The target is an HNH endonuclease from Streptomyces, possibly a single domain of it.

Target sequence: MARIRIWIDPFHADGTVCTHAIKPSGKPRDPKSGCTGRKNYQVMCSEHGKVGEPHGLRVLAEPAQSAHRDSHKAVPASNAA

Starting nanobody binder, numbered sequentially along the chain: QVQLVESVGGLVQPGDSLRLSCAASGPDADLDHMAWFRQVPGKEREFVSHIDDDYTTLYADSVEGRFTISRDSAKRTVYLQMNTLAPEDTAAYYCAAWDDDDYHYGDYPTIISWGQGTLVTVSS

All structures and effects on binding here are computed estimates, not measured results.

## Trial 1

Is T110Q predicted to leave the target more firmly bound than the starting design does? No, less firmly. The binder's T110, in CDR3, packs against target V59 and hydrogen-bonds to target E62, including through its backbone. With glutamine, no reliable binding arrangement emerges. Glutamine is also polar, but its longer side chain may not fit where compact threonine does.

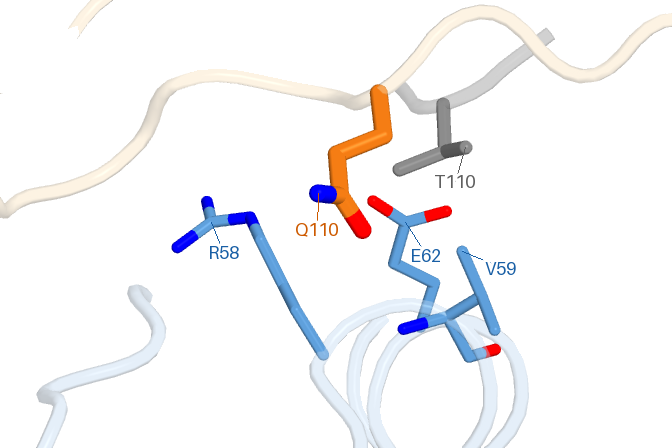
T110Q beside target R58, V59 and E62, with the old side chain gray, the new one orange and target residues blue. Dashes in these pictures mark polar contacts in a single prediction; some don't hold up in repeat predictions, and the text doesn't count them.

## Trial 2

Assume D53E is introduced. Is binding predicted to drop? No, it stays about level. In CDR2, D53 only grazes target P24 and S25. The longer glutamate rests against both and hydrogen-bonds to S25, including its backbone, while binder Y105 gains contact with target P10. These additions bring no clear benefit, so the starting sequence remains the working design.

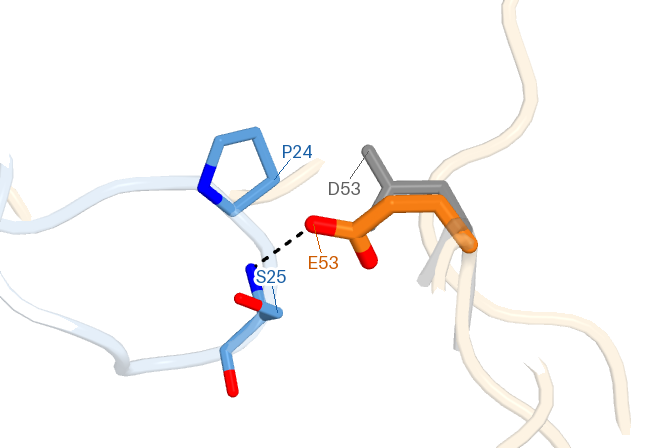
D53E beside target P24 and S25.

## Trial 3

Is D32L/H33L/W98V predicted to outperform the working design? No, it underperforms. In CDR1, D32 lies against target P24 and H33 brushes it, while W98 in CDR3 covers target V59. The variant cannot be placed with confidence. Valine offers far less surface than tryptophan, and the leucines remove polar groups, but these effects cannot be separated.

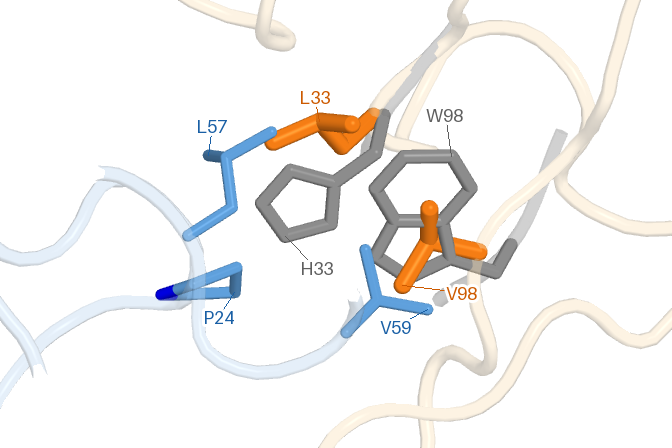
H33L and W98V laid onto the earlier pose, with target P24, L57 and V59.

## Trial 4

Does D54N/L58R/D100Y favour or disfavour predicted binding? It disfavours it. In CDR2, D54 touches target S25 and forms a salt bridge with K27, and L58 lies against target G56 and L57. D100 in CDR3 meets target P24. The variant's placement is uncertain. Neutralizing D54 or putting a charge beside a hydrophobic leucine could each be costly, as could the bulky tyrosine.

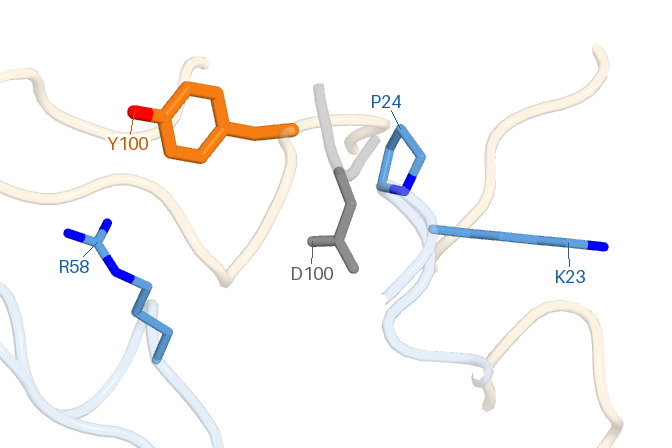
D100Y beside target K23, P24 and R58.

## Trial 5

Is D53N/D102I/I112L predicted to be a stronger binder than the working design? No, weaker. Binder D53 skims target P24 and S25, while in CDR3, D102 skims target I22 and I112 contacts target V59. No dependable complex results. Losing two acids near a lysine- and arginine-rich target loop may matter, though no mutation is isolated.

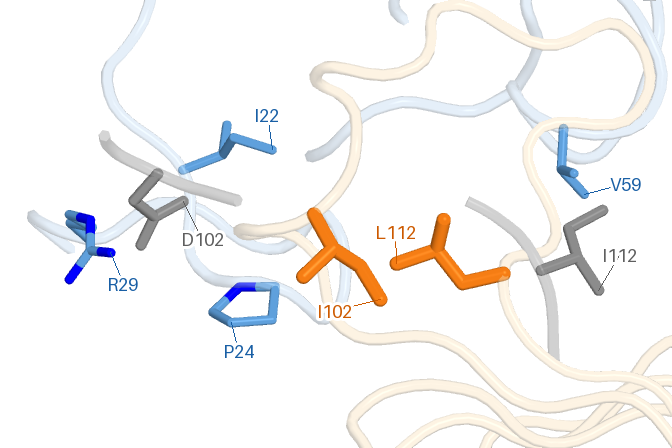
D102I and I112L laid onto the earlier pose, with target I22, P24, R29 and V59.

## Trial 6

Would D100Y/T110Y/I112L be expected to hold the target more firmly? No, less firmly. These CDR3 mutations disturb both the D100 contact with target P24 and the T110 and I112 contacts with target V59, and the binding mode becomes unclear. Tyrosine may be too large to preserve T110's bonds to target E62, although the other mutations could contribute.

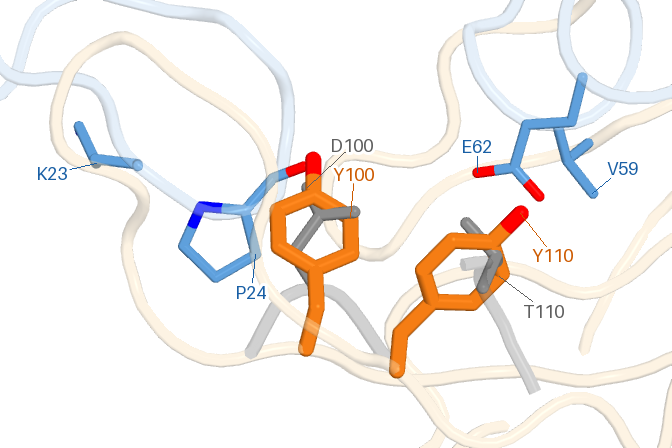
T110Y and D100Y laid onto the earlier pose, with target K23, P24, V59 and E62.

## Trial 7

Suppose L31F/D53W/I112V is introduced. Is binding predicted to fall? Yes, it falls. L31 in CDR1 has no lasting target contact, D53 sits at the edge of target P24 and S25, and I112 touches target V59. The variant finds no convincing position. Aromatic bulk may crowd the binder's loops, but the contacts do not reveal the cause.

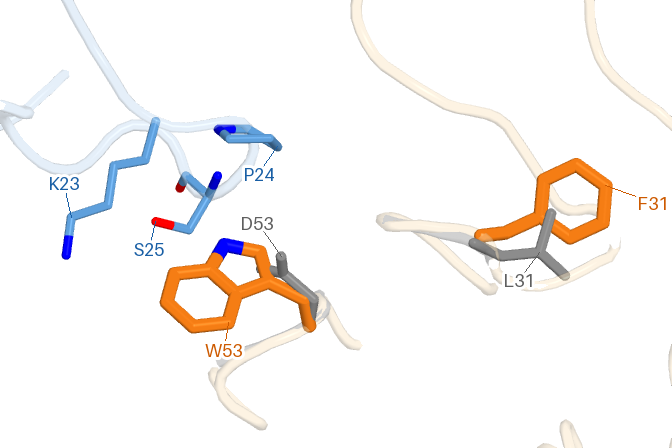
D53W and L31F laid onto the earlier pose, with target K23, P24 and S25.

## Trial 8

Does H50Y/D53E/W98M outperform the working design in predicted binding? No, it does worse. H50 in CDR2 rests on target L57, W98 on target V59, and D53 lightly meets target P24 and S25. The variant has no trustworthy pose. Since D53E alone is about neutral, suspicion falls on the two residues facing the hydrophobic patch.

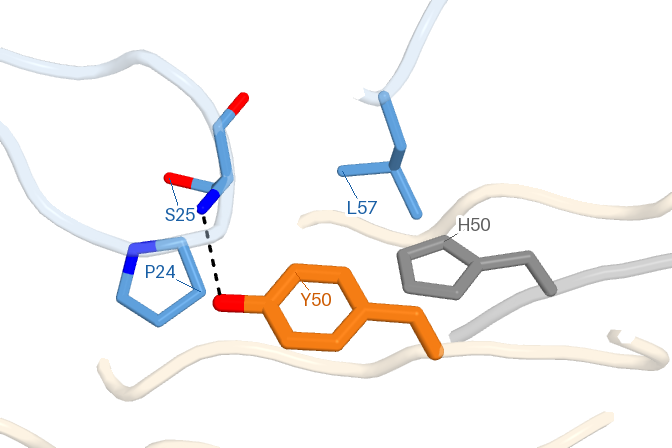
H50Y beside target P24, S25 and L57.

## Trial 9

Is G106I predicted to favour binding or disfavour it? Neither, it seems. G106 in CDR3 makes only glancing contact with target R58, whereas I106 hydrogen-bonds to it through the binder's backbone. That bond does not use the added hydrophobic side chain, which may be tolerated without contributing. The mutation is not kept.

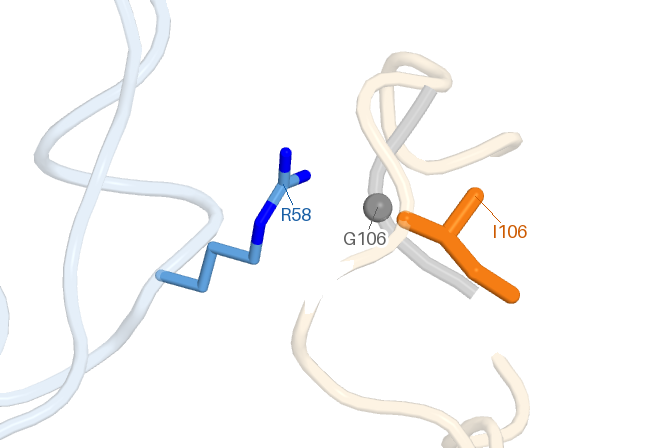
G106I beside target R58.

## Trial 10

Is D32V/H50V/T110Y expected to bind more strongly than the working design? No, more weakly. The original binder residues contact target P24, L57 and the V59/E62 pair, respectively, and the variant cannot be reliably positioned. The result fits a preference for threonine at 110, but shrinking H50 or making position 32 hydrophobic could also be responsible.

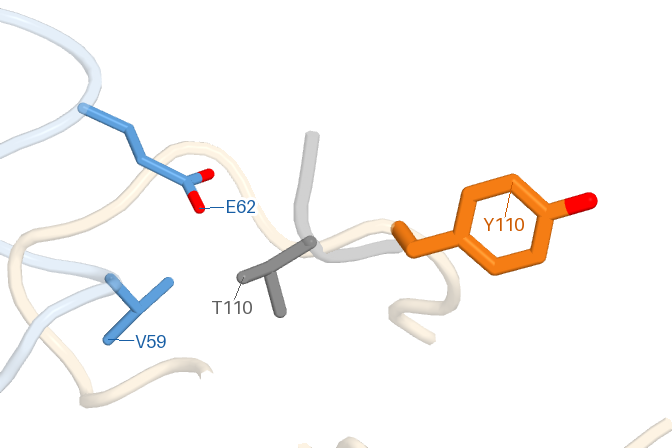
T110Y laid onto the earlier pose, with target V59 and E62.

## Trial 11

Is D32S/D101Y/Y105R predicted to leave the target more firmly bound? Yes, far more firmly, and it becomes the working design. Binder position 32 shifts its contact from target P24 to S25. Binder H33 now packs against S25 and hydrogen-bonds to its backbone, while binder D99 reaches P24.

In CDR3, neither D101 nor Y105 has a stable contact beforehand. Y101 just reaches target I22, and R105 lies near target R5, a like-charge pairing that does not explain the gain. Small, neutral serine may let CDR1 settle against the target loop, but the credit belongs to the three mutations together.

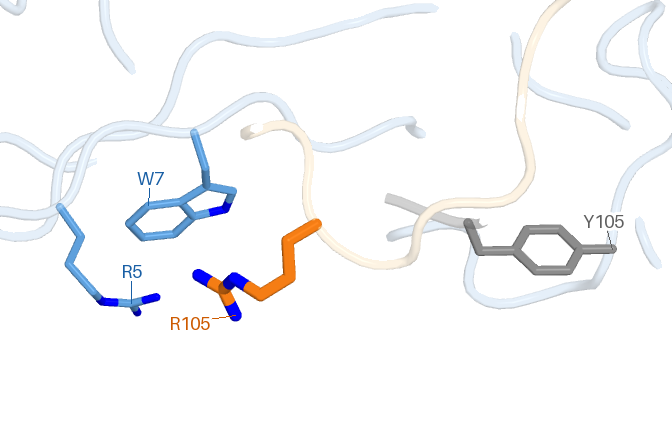
Y105R beside target R5 and W7, with the earlier binder laid onto the variant's pose.

## Trial 12

Assume H50F is introduced. Is binding predicted to drop? Yes, sharply. Binder H50 packs against target L57, and with phenylalanine the complex is no longer well defined. A hydrophobic ring might seem ideal beside leucine, yet tyrosine and valine also appear in poorer variants. Histidine's particular size and polarity probably both matter here.

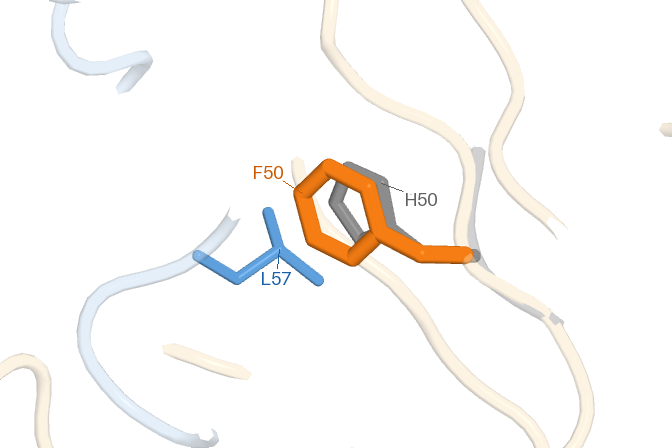
H50F laid onto the earlier pose, with target L57.

## Trial 13

Is D54P predicted to outperform the working design? No, it underperforms badly. Binder D54 now lies against target K27, and the proline variant has no credible placement. Proline removes a negative charge beside lysine and restricts the CDR2 backbone. Either could hurt, and the earlier loss with D54N among the mutations is consistent with a role for charge.

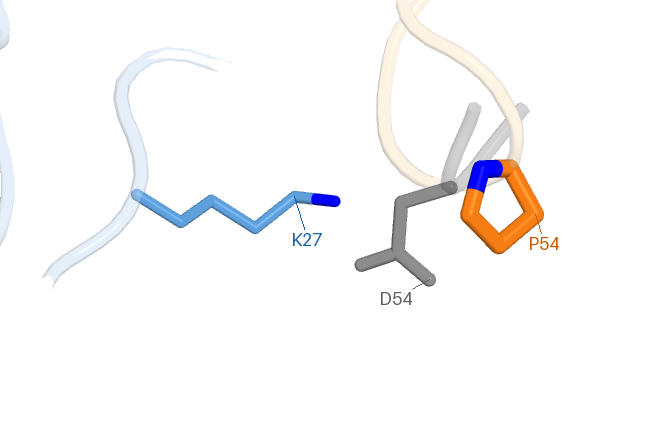
D54P laid onto the earlier pose, with target K27.

## Trial 14

Does H33Y favour or disfavour computed binding? It strongly disfavours it. Binder H33 nestles against target S25 and hydrogen-bonds to its backbone, while the tyrosine variant lacks a reliable pose. Tyrosine's hydroxyl probably reaches too far to reproduce that bond, and the leucine tried earlier has no side-chain donor at all.

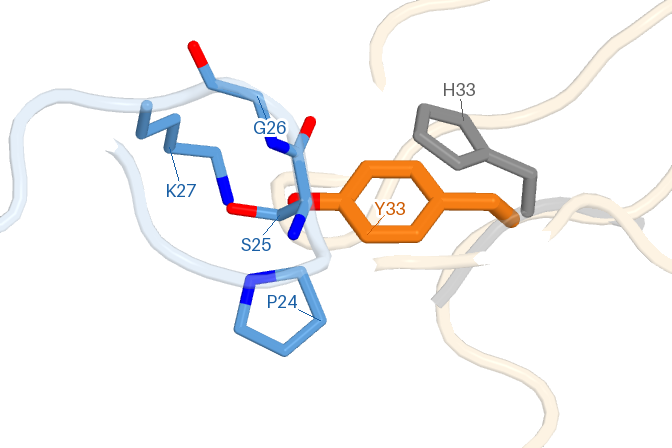
H33Y laid onto the earlier pose, with target P24, S25, G26 and K27.

## Trial 15

Is L58V/P109I/T110N predicted to be a stronger binder? No, a much weaker one. Binder V58 loses leucine's contacts with target G56 and L57, and I109 in CDR3 loses proline's light touch on target R58 and E62. N110 rests against target R58, giving up threonine's V59 contact and E62 hydrogen bonds. Binder Y108 also loses its backbone bond to that arginine.

New contacts from binder S32, F37 and D100 to target P24, V59 and Y41, respectively, apparently cannot compensate for this loosened grip on the helix.

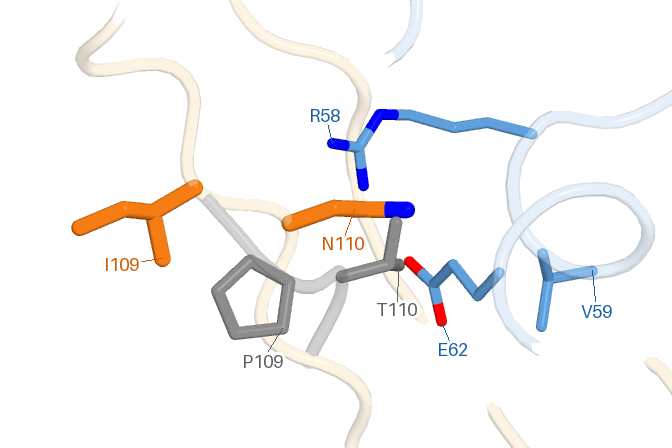
T110N and P109I beside target R58, V59 and E62.

## Trial 16

Would I112T be expected to hold the target more firmly than the working design does? Yes, more firmly, and it is carried forward. Binder I112 contacts target V59, but T112 has no persistent target contact. Framework F37 moves from target L60 to V59, binder S32 gains target P24, and Y101's backbone hydrogen-bonds to target R38. The smaller, polar threonine may allow the binder to reseat. Size alone is an uncertain explanation, since I112V appears in a poorer triple mutant.

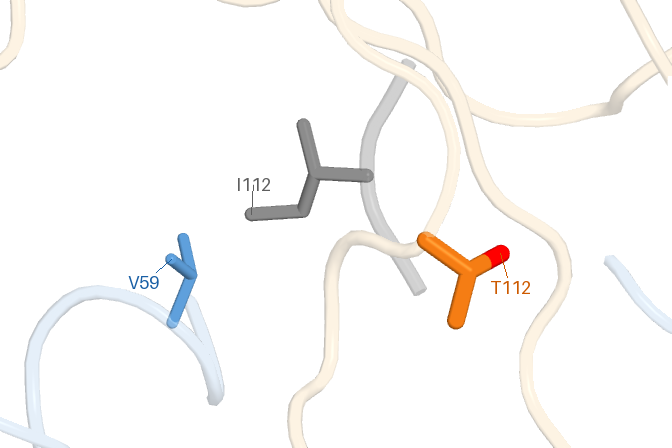
I112T beside target V59.

## What the predictions favour

The best design carries D32S/D101Y/Y105R/I112T. It is predicted to bind far better than the start, with a confidently modelled interface.

Final sequence: QVQLVESVGGLVQPGDSLRLSCAASGPDADLSHMAWFRQVPGKEREFVSHIDDDYTTLYADSVEGRFTISRDSAKRTVYLQMNTLAPEDTAAYYCAAWDDYDYHRGDYPTITSWGQGTLVTVSS

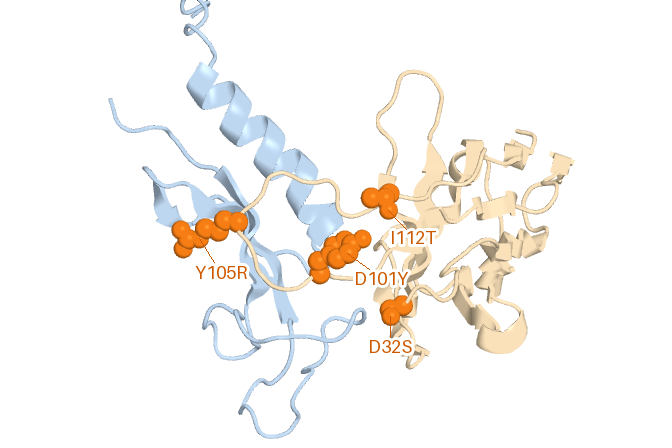
The whole final complex, with the target pale blue, the binder pale orange and side chains that differ from the start as orange spheres.

At the target's L57, V59 and L60 patch, the predictions favour hydrophobic cover from binder F37, F47, L58, W98 and I111, with histidine retained at 50. Compact, polar T110 fits against V59 and hydrogen-bonds to target R58 and E62, supported by binder Y108 on the arginine and a salt bridge from D107 to target R69. Position 112 does better as threonine than isoleucine, even without a direct contact.

Along the target loop from I22 to R29, they favour small, polar or acidic partners. Binder S32, H33, D99 and D100 meet P24 and S25, while D53 and D54 form salt bridges with K27, and D102 with R29. Further over, the binder's aromatic Y103 covers target D9, P10, V17 and T19, and R105 lies against target W7, though neither is tested alone.

The clearest changes to avoid are larger aromatic rings at binder positions 33 and 50, proline at 54, and replacing T110. Added contacts at 53 and 106 bring no clear predicted gain by themselves.